Tuning a helical minibinder against nicotinamide-nucleotide amidase

A tryptophan on a helix of nicotinamide-nucleotide amidase is the landmark of this site. With a histidine, a leucine and an alanine it forms a patch for nonpolar packing, flanked by arginines, and a 79-residue minibinder lays two helices against it. Every structure and binding effect described here is computed, not measured.

The target sequence is: MDRDLYGLSERCGHWLLARRWTLATAESCTGGWVAKALTDVPGSSSWFERGFVTYTNRAKQELLGVRPATLERWGAVSEQTVREMVAGALHHSPATAALAVSGIAGPTGGTPDKPVGLVWFAWGRRDGALYTAQEHFTGDREAVRRQSVLTALEGVMRLD

The starting binder is: MDLLEKILEKGLKILARILMFLNELEEKAGGEDSKYIKKIRDIVAPDFDIIFKLLQKHEKKKKKKKKKHHHHKKKKKKN

Predicted complex (target, then binder):
């Protein structure tokens, strides 16, 4: 068991519980790991509403309503895409909050403009609050994915 | 982990367990009982936020001390 990740997941879940907020996740590069981390904590049905694992561009379009034009113009790993992923997660669920994660975990898939380790995030509330962030993580594929999970969970607690 | 951090983290876990218990009672209760349980929850939930903010403030202080120590080491190595 990853004690640091579990502790963060627990804190995040209890933070949501105190607010009566429920969270939907929209994951790409993390492959469902954010949802897994949240549901590792007993009682998580009180704050985790649902997870969308939209690993392909088609999945992002069909499940979350990400626009084809956004994917064509900005790519899957972009501010515009994660904004639409969060909006889709809120639209297609009763959740009061949502997060989105899309990035390049490697070892391949990077370009000079979007190197391996680039990960975009979005966090939003049903009442309209929304913010984004980008990170450039180091390490191998698992390290990039793990750092993405930590950052996604930390960002939830900034929606206050 | 220092003593204050341990106490605050323990406090958050206790409050979370109370909130989960109240949620279960609210679901199982009906009518007037559910309303009273909800009112009790509304009294308890702000205490979670107080403890959370105290822990967050404490963690920010530890991060500032760690950053100052790291910065001083970098400056010393460069000189």
């Amino acid at each position: 068991m990853d004690r640091d990740l579990y502790g963060l997941s627990e804190r995040c879940g209890h933070w949501l519980l105190a607010r009566r907020w429920t969270l939907a996740t929209a994951e790409s590069c993390t492959g469902g790991w954010v949802a897994k981390a949240l549901t590792d904590v007993p009682g998580s049905s009180s704050w985790f509403e649902r997870g969308f694992v939209t690993y392909t561009n088609r999945a992002k379009q069909e499940l979350l309503g990400v626009r084809p034009a956004t994917l064509e113009r900005w790519g899957a790993v972009s501010e515009q895409t994660v904004r639409e992923m969060v909006a889709g997660a809120l639209h297609h669920s009763p959740a009061t909050a949502a997060l989105a994660v899309s990035g390049i975990a490697g070892p391949t898939g990077g370009t000079p403009d979007k190197p391996v380790g680039l990960v975009w995030f979005a966090w939003g509330r049903r009442d309209g609050a929304l913010y984004t962030a980008q990170e450039h993580f180091t390490g191998d594929r698992e390290a990039v994915r793990r750092q993405s999970v930590l950052t996604a969970l930390e960002g939830v607690m900034r929606l206050d | 982990m220092d003593l204050l951090e341990k106490i605050l983290e323990k406090g958050l876990k206790i409050l979370a367990r109370i909130l989960m218990f109240l949620n279960e009672l609210e679901e199982k209760a009906g009518g007037e009982d559910s309303k009273y349980i909800k009112k009790i929850r509304d009294i308890v939930a702000p205490d979670f936020d107080i403890i959370f903010k105290l822990l967050q403030k404490h963690e920010k202080k530890k991060k500032k001390k760690k950053k100052k120590h790291h910065h001083h080491k970098k400056k010393k190595k460069k000189n």

Each step mutates the best design so far, and mutations are always in the binder.

Step 1 is p.Glu9Arg/p.Ala16Arg/p.Glu59Lys. Both glutamates form salt bridges with target Arg11, while Ala16, on the first helix, rests against target His14. The variant ranks far worse than the start, and the model cannot place it reliably. Crowding at position 16 or added positive charge near Arg11 could be responsible.

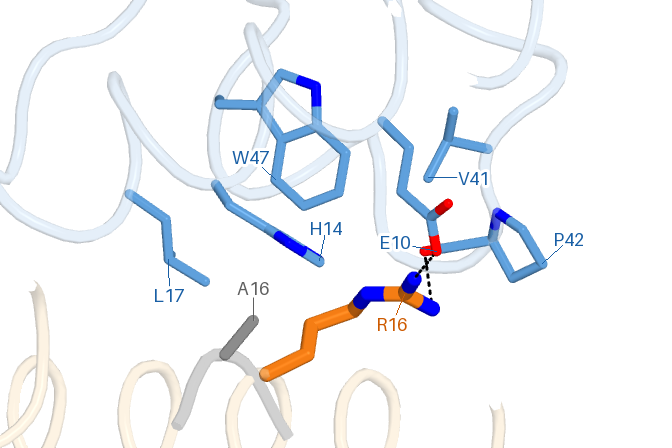
The p.Ala16Arg site, with the old side chain gray, the new one orange and target residues, including Glu10, His14 and Leu17, blue. Dashes in these pictures mark polar contacts in a single prediction; the discussion ignores those that don't recur across predictions.

Step 2 tries p.Glu26Trp/p.Phe48Leu/p.Leu55Tyr. Glu26 pairs with target Arg20. On the second helix, Phe48 covers target His14, Trp15 and Ala18, and Leu55 leans on target Arg11. By the model, this design is far less likely to bind. No dependable arrangement emerges, so I can't separate the lost charge pair from the altered packing.

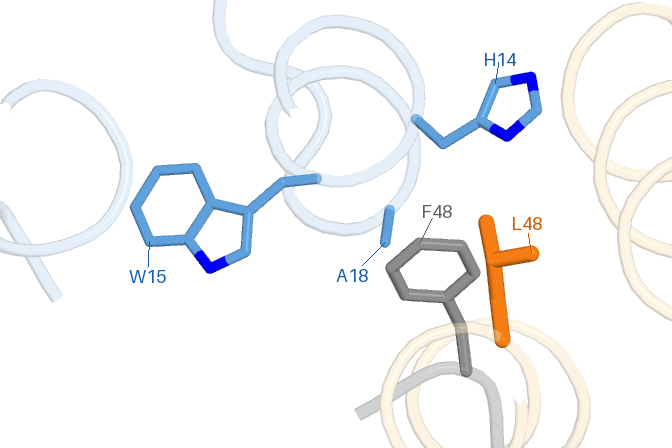
A close view of p.Phe48Leu with target His14, Trp15 and Ala18.

Step 3 makes p.Lys13Arg/p.Met20Leu/p.Asn23Met/p.Lys62Met. Lys13 bridges to target Glu10, Met20 lies against target Leu17, Asn23 grazes target Leu17 and Arg20, and Lys62 has no lasting partner. The result scores far below the start. Its placement is uncertain, and the contacts don't explain the drop.

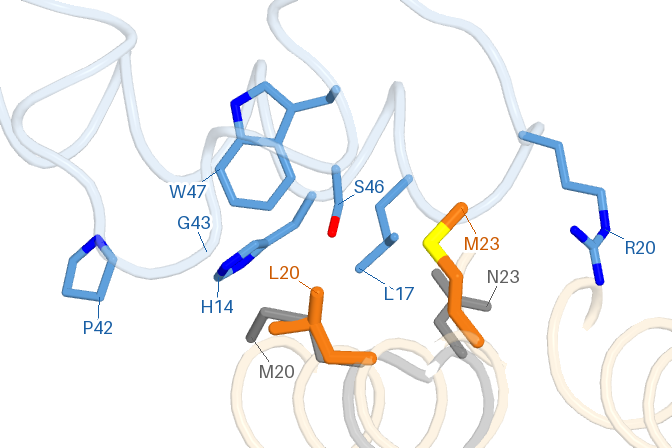
Mutations p.Met20Leu/p.Asn23Met near target Leu17, Arg20, Gly43 and Ser46.

Step 4 is p.Lys13His/p.Lys38Asp/p.Phe48Lys/p.Phe52Trp. Lys13 pairs with target Glu10 and Lys38 brushes target Arg20. Both phenylalanines touch target Trp15, with Phe52 also reaching target Arg11 and Met157. A much weaker binder is expected, and no clear complex forms in the model. One plausible cost is putting a charged lysine on the largely nonpolar patch under position 48.

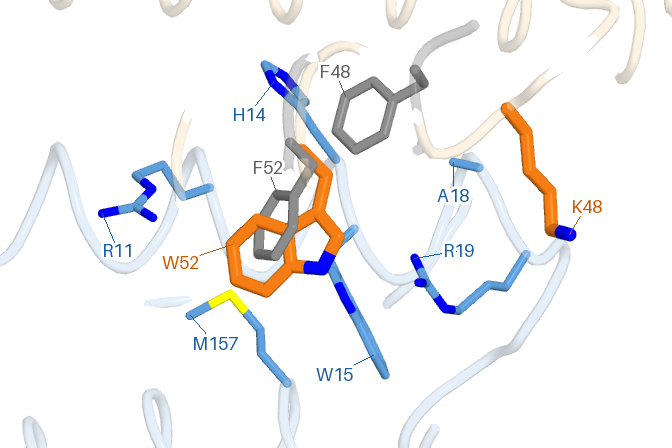
Target Arg11, His14, Trp15 and Met157 around p.Phe48Lys/p.Phe52Trp.

In step 5, p.Leu19Lys/p.Glu26Ile/p.Glu59Asp replaces a leucine nestled against target Leu17 and Ala18, plus the glutamates paired with target Arg20 and Arg11. The modelled interface deteriorates sharply, leaving no trustworthy geometry. Lysine probably suits those nonpolar neighbours poorly, though it is not tested alone.

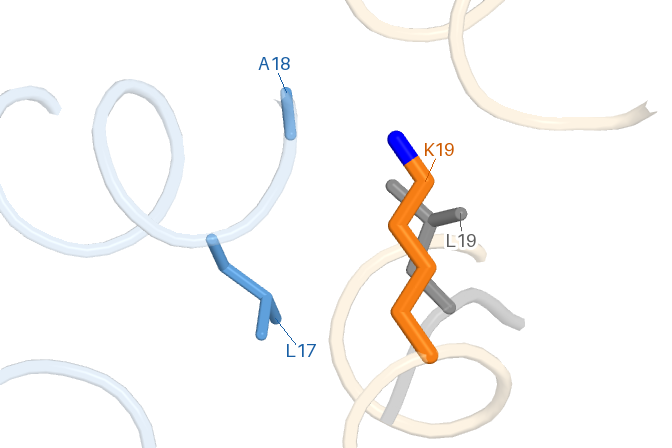
Mutation p.Leu19Lys beside target Leu17 and Ala18.

Step 6 applies p.Glu9Lys/p.Phe48Val/p.Phe52Leu/p.Glu59Leu, changing both acids that pair with target Arg11 and both rings on target Trp15. It ranks about level with the start, which stays the best design so far. Both salt bridges disappear, but Val48 still meets target His14 and Ala18, and Leu52 keeps Arg11 and Trp15. Binder Ala45 now touches target Ala18, and binder Arg41 hydrogen bonds to that residue's backbone. These gains may offset the losses, and evidently none of the four original side chains is strictly required.

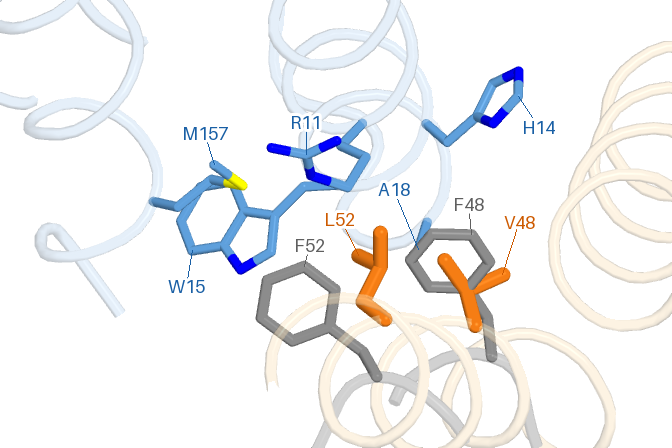
The p.Phe48Val/p.Phe52Leu pair with target Arg11, His14, Trp15 and Ala18.

Step 7, p.Phe52Ile/p.Leu55Gln/p.Glu59Asp, alters a row of residues along target Arg11, two packing against it and one pairing with its charge. This version ranks far worse and cannot be positioned with confidence. Branched isoleucine, polar glutamine and shorter aspartate may together fit the long arginine side chain poorly.

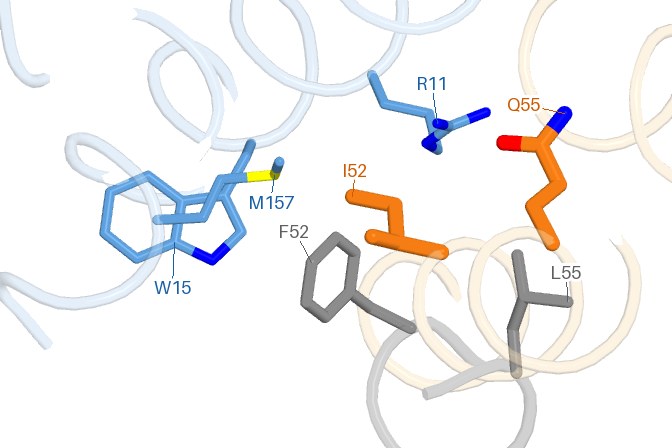
Mutations p.Phe52Ile/p.Leu55Gln facing target Arg11, Trp15 and Met157.

Step 8 brings p.Met20Lys/p.Arg41Gly/p.Phe52Pro/p.Glu59Tyr. Met20 touches target Leu17, Arg41 hydrogen bonds to that leucine's backbone, and Phe52 and Glu59 both engage target Arg11. The model finds binding far less likely and settles on no arrangement. Glycine and proline both tend to destabilize helices, so the second helix itself may suffer.

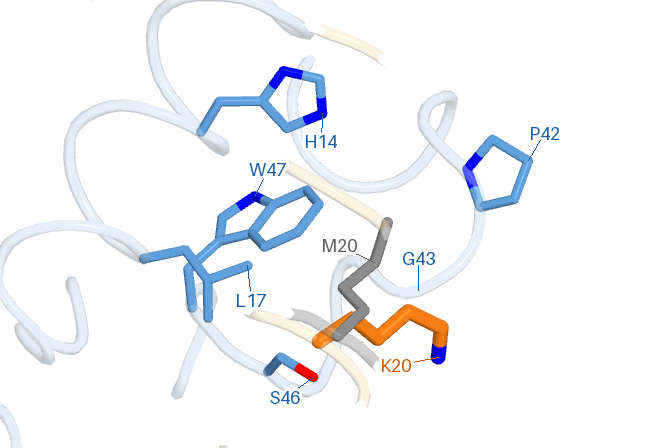
The surroundings of p.Met20Lys, including target Leu17, Gly43 and Ser46.

Step 9 is p.Glu26Tyr/p.Phe48Tyr/p.Phe52Met, affecting the salt bridge to target Arg20 and the two rings against target Trp15. It scores far below the start. With no credible complex to inspect, the cause remains open.

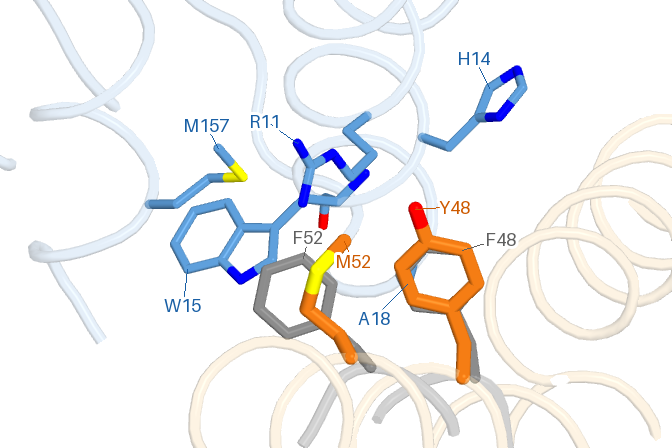
A view of p.Phe48Tyr/p.Phe52Met with target His14, Trp15 and Met157.

Step 10 introduces p.Glu26Asp/p.Asp49Gly/p.Leu55Phe. The acids pair with target Arg20 and Arg19 respectively, and Leu55 lies along target Arg11. The design is expected to be a far weaker binder, and its position is unresolved. Glycine removes a charge pair and may loosen the helix, but the other mutations could matter as much.

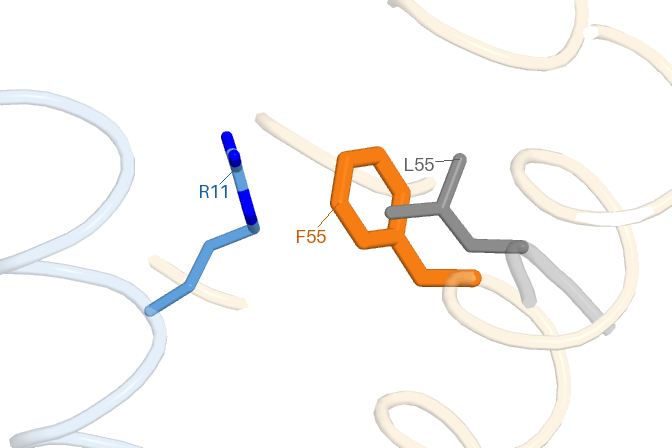
Mutation p.Leu55Phe next to target Arg11.

Step 11 makes p.Met20Tyr/p.Arg41Phe/p.Lys76Tyr. Met20 rests on target Leu17. Arg41 bonds to that residue's backbone but also lies against target Arg20, a like charge, while Lys76 is in a loop with no stable contact. The variant ranks better and becomes the best design so far, carrying all three mutations forward.

Tyr20 now lies against the target loop residue Gly43 and nearby Ser46, and Phe41 against target Ala18 and Arg20. Binder Asn23 gains packing with target Leu17, and binder Lys38 a backbone hydrogen bond with Arg20. My reading is that phenylalanine removes repulsion while offering the arginine a flat surface, and tyrosine extends the interface, although neither is tested alone.

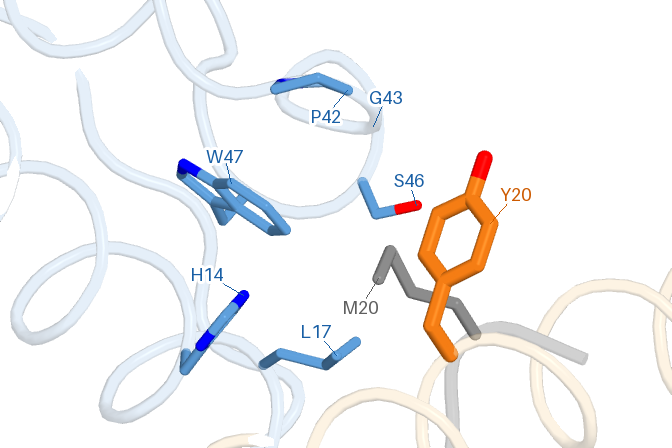
Mutation p.Met20Tyr among target Leu17, Gly43, Ser46 and Trp47.

Step 12 tries p.Leu19Phe/p.Phe41Ser/p.Leu55Met. Leu19 contacts target Leu17 and Ala18, Phe41 covers target Ala18 and Arg20, and Leu55 meets target Arg11. Against the new best, the modelled interface deteriorates badly and loses any definite placement. Serine gives up the ring's packing surface, and a larger residue at 19 may not fit.

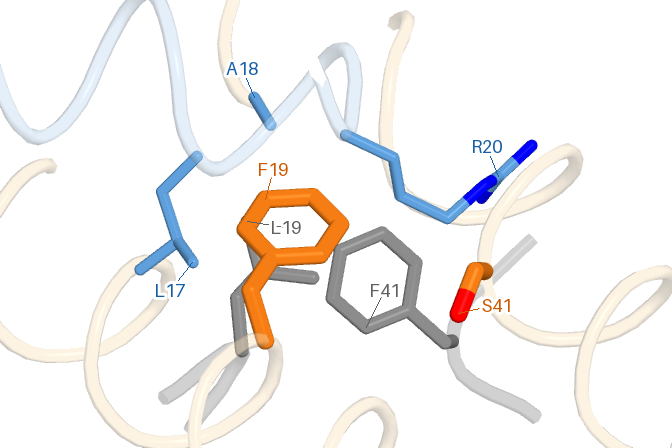
Target Leu17, Ala18 and Arg20 alongside p.Leu19Phe/p.Phe41Ser.

Step 13 is p.Lys13Arg/p.Asp33Thr/p.Asp49Asn. Lys13 and Asp49 form salt bridges with target Glu10 and Arg19, whereas Asp33 has no regular partner. The ranking is essentially unchanged, and the mutations are not kept. Arg13 preserves its bridge, and Asn49 hydrogen bonds to Arg19, suggesting that a neutral polar group can serve there.

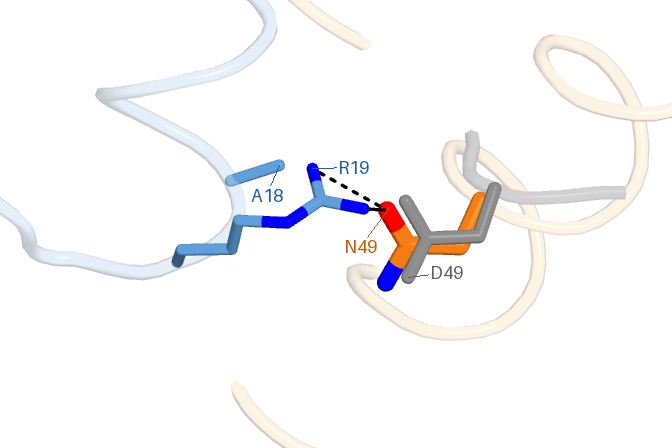
The p.Asp49Asn site with target Ala18 and Arg19.

Step 14 combines p.Lys13Arg/p.Ala16Leu/p.Tyr76Ala. Lys13 pairs with target Glu10, Ala16 sits against target His14, and Tyr76 makes no persistent contact. This design scores far below the best so far, with no reliable fit. Since Arg13 is tolerated in step 13 and position 76 is off the interface, I suspect Leu16. As with arginine in step 1, there may be too little room.

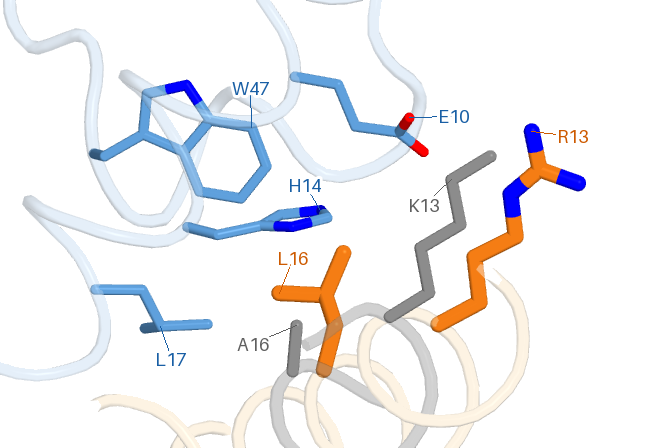
Mutations p.Lys13Arg/p.Ala16Leu near target Glu10, His14, Leu17 and Trp47.

In step 15, p.Phe41Val/p.Asp49Tyr/p.Phe52Leu changes the ring on target Arg20, the acid paired with target Arg19 and a ring on target Trp15. Binding is far less likely by the model, which gives no convincing complex. Leu52 is tolerated in step 6, albeit in different company, so reduced packing at 41 or bulk at 49 seems the likelier cause.

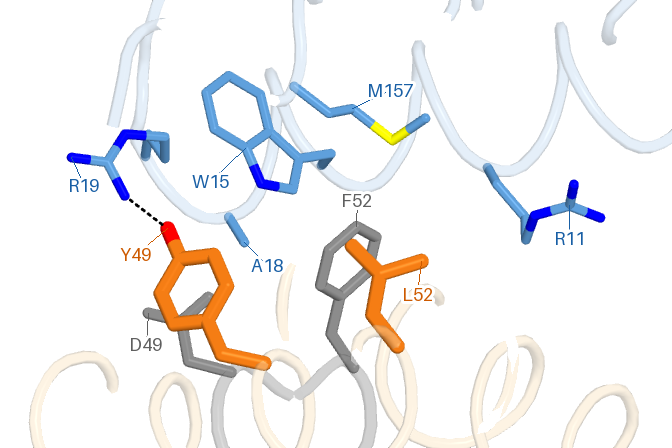
A view of p.Asp49Tyr/p.Phe52Leu with target Arg11, Trp15 and Arg19.

Step 16 applies p.Lys13Arg/p.Lys38His/p.Lys75His/p.Lys77Phe. Lys13 bridges to target Glu10, Lys38 has packing and a backbone hydrogen bond with target Arg20, and the two loop lysines lack steady partners. The variant is expected to be a stronger binder, and all four mutations pass into the best design so far.

Arg13 keeps the salt bridge and also packs against Glu10. His38 retains the earlier contacts and adds a hydrogen bond to Arg20, while the loop residues still make no lasting contact. Arg13 comes with no net gain in step 13, so the mostly neutral histidine, replacing a positive charge beside an arginine, is an appealing but unproven explanation.

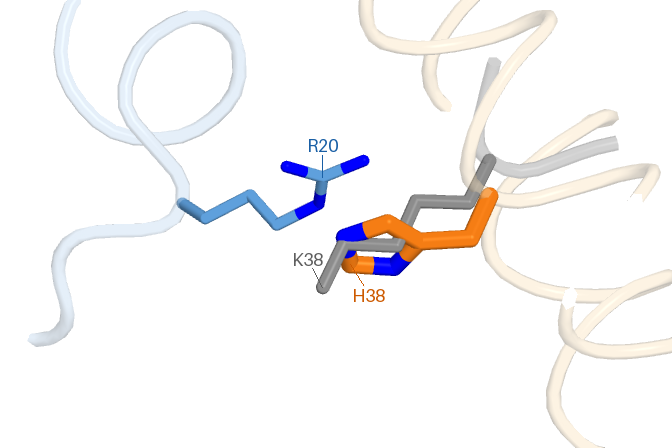
Mutation p.Lys38His beside target Arg20.

Step 17 is p.Tyr20Leu/p.Asn23Leu/p.Asp42Asn/p.Phe48Tyr. At this point Tyr20 contacts target Gly43 and Ser46, Asn23 skims Ser46, Asp42 pairs with target Arg20, and Phe48 covers target His14, Trp15 and Ala18. The result ranks worse and is dropped.

The binder shifts. Leu20 meets target Leu17, Gly43 and Trp47, Leu23 and Asn42 make only glancing contacts, and Tyr48 adds a hydrogen bond to the Trp15 backbone. Binder Glu26 picks up a bridge to Arg20, but His38 loses its backbone bond there and Phe41 leaves target Ala18. The losses around Arg20 seem to outweigh the new contacts.

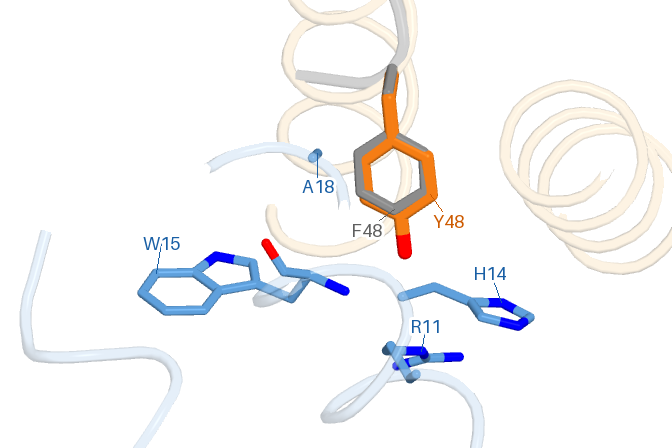
Target Arg11, His14, Trp15 and Ala18 around p.Phe48Tyr.

Step 18 makes p.Asp42Ile/p.Phe48Asn/p.Phe52Met/p.Leu55Val, replacing the acid paired with target Arg20 and the nonpolar row over target Trp15 and Arg11. It scores far below the best design so far and has no well-defined position. Losing a salt bridge while thinning that row is a plausible reason.

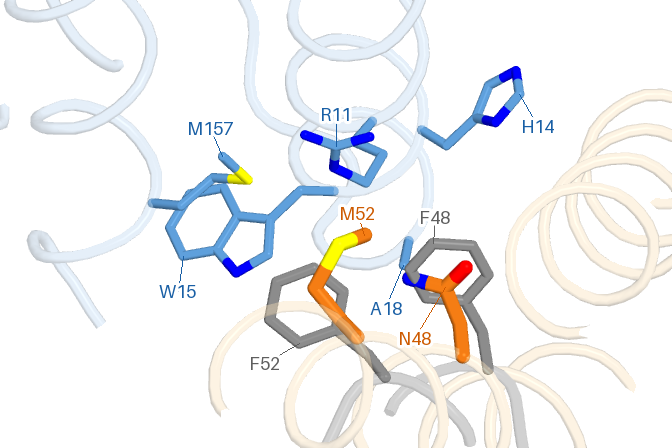
Mutations p.Phe48Asn/p.Phe52Met with target His14, Trp15, Ala18 and Met157.

The overall best is the step 16 design, which ranks far better than the start and carries p.Lys13Arg/p.Met20Tyr/p.Lys38His/p.Arg41Phe/p.Lys75His/p.Lys76Tyr/p.Lys77Phe.

Its sequence is: MDLLEKILEKGLRILARILYFLNELEEKAGGEDSKYIHKIFDIVAPDFDIIFKLLQKHEKKKKKKKKKHHHHKKHYFKN

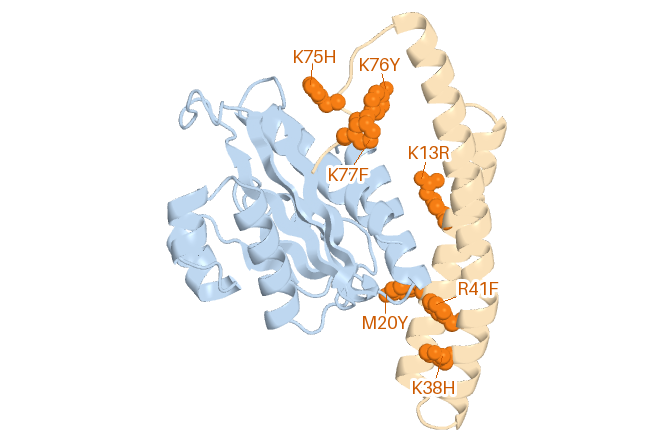
The whole final complex, with the target pale blue, the binder pale orange and side chains that differ from the start as orange spheres.

So what does this target want? The predictions favor a nonpolar centre, with binder Phe48 and Phe52 over target Trp15, Leu19 against target Leu17 and Ala18, Leu55 along target Arg11, and a small Ala16 against target His14. Valine at 48 and leucine at 52 hold level in one combination. Around target Arg20 they favor an aromatic ring at binder position 41, histidine at 38 and an acid at 42, with Tyr20 reaching target Gly43 and Ser46.

At the edges, the preferred design puts a positive residue at 13 opposite target Glu10, aspartate at 49 opposite target Arg19 (asparagine also serves), and glutamates at 9 and 59 by target Arg11, though those two can be dispensable. Since mutations always come in groups, the cautions are inferences: avoid bulk at 16, lysine on the nonpolar patch, positive charge beside target Arg20, small residues at 41, and glycine or proline within the second helix.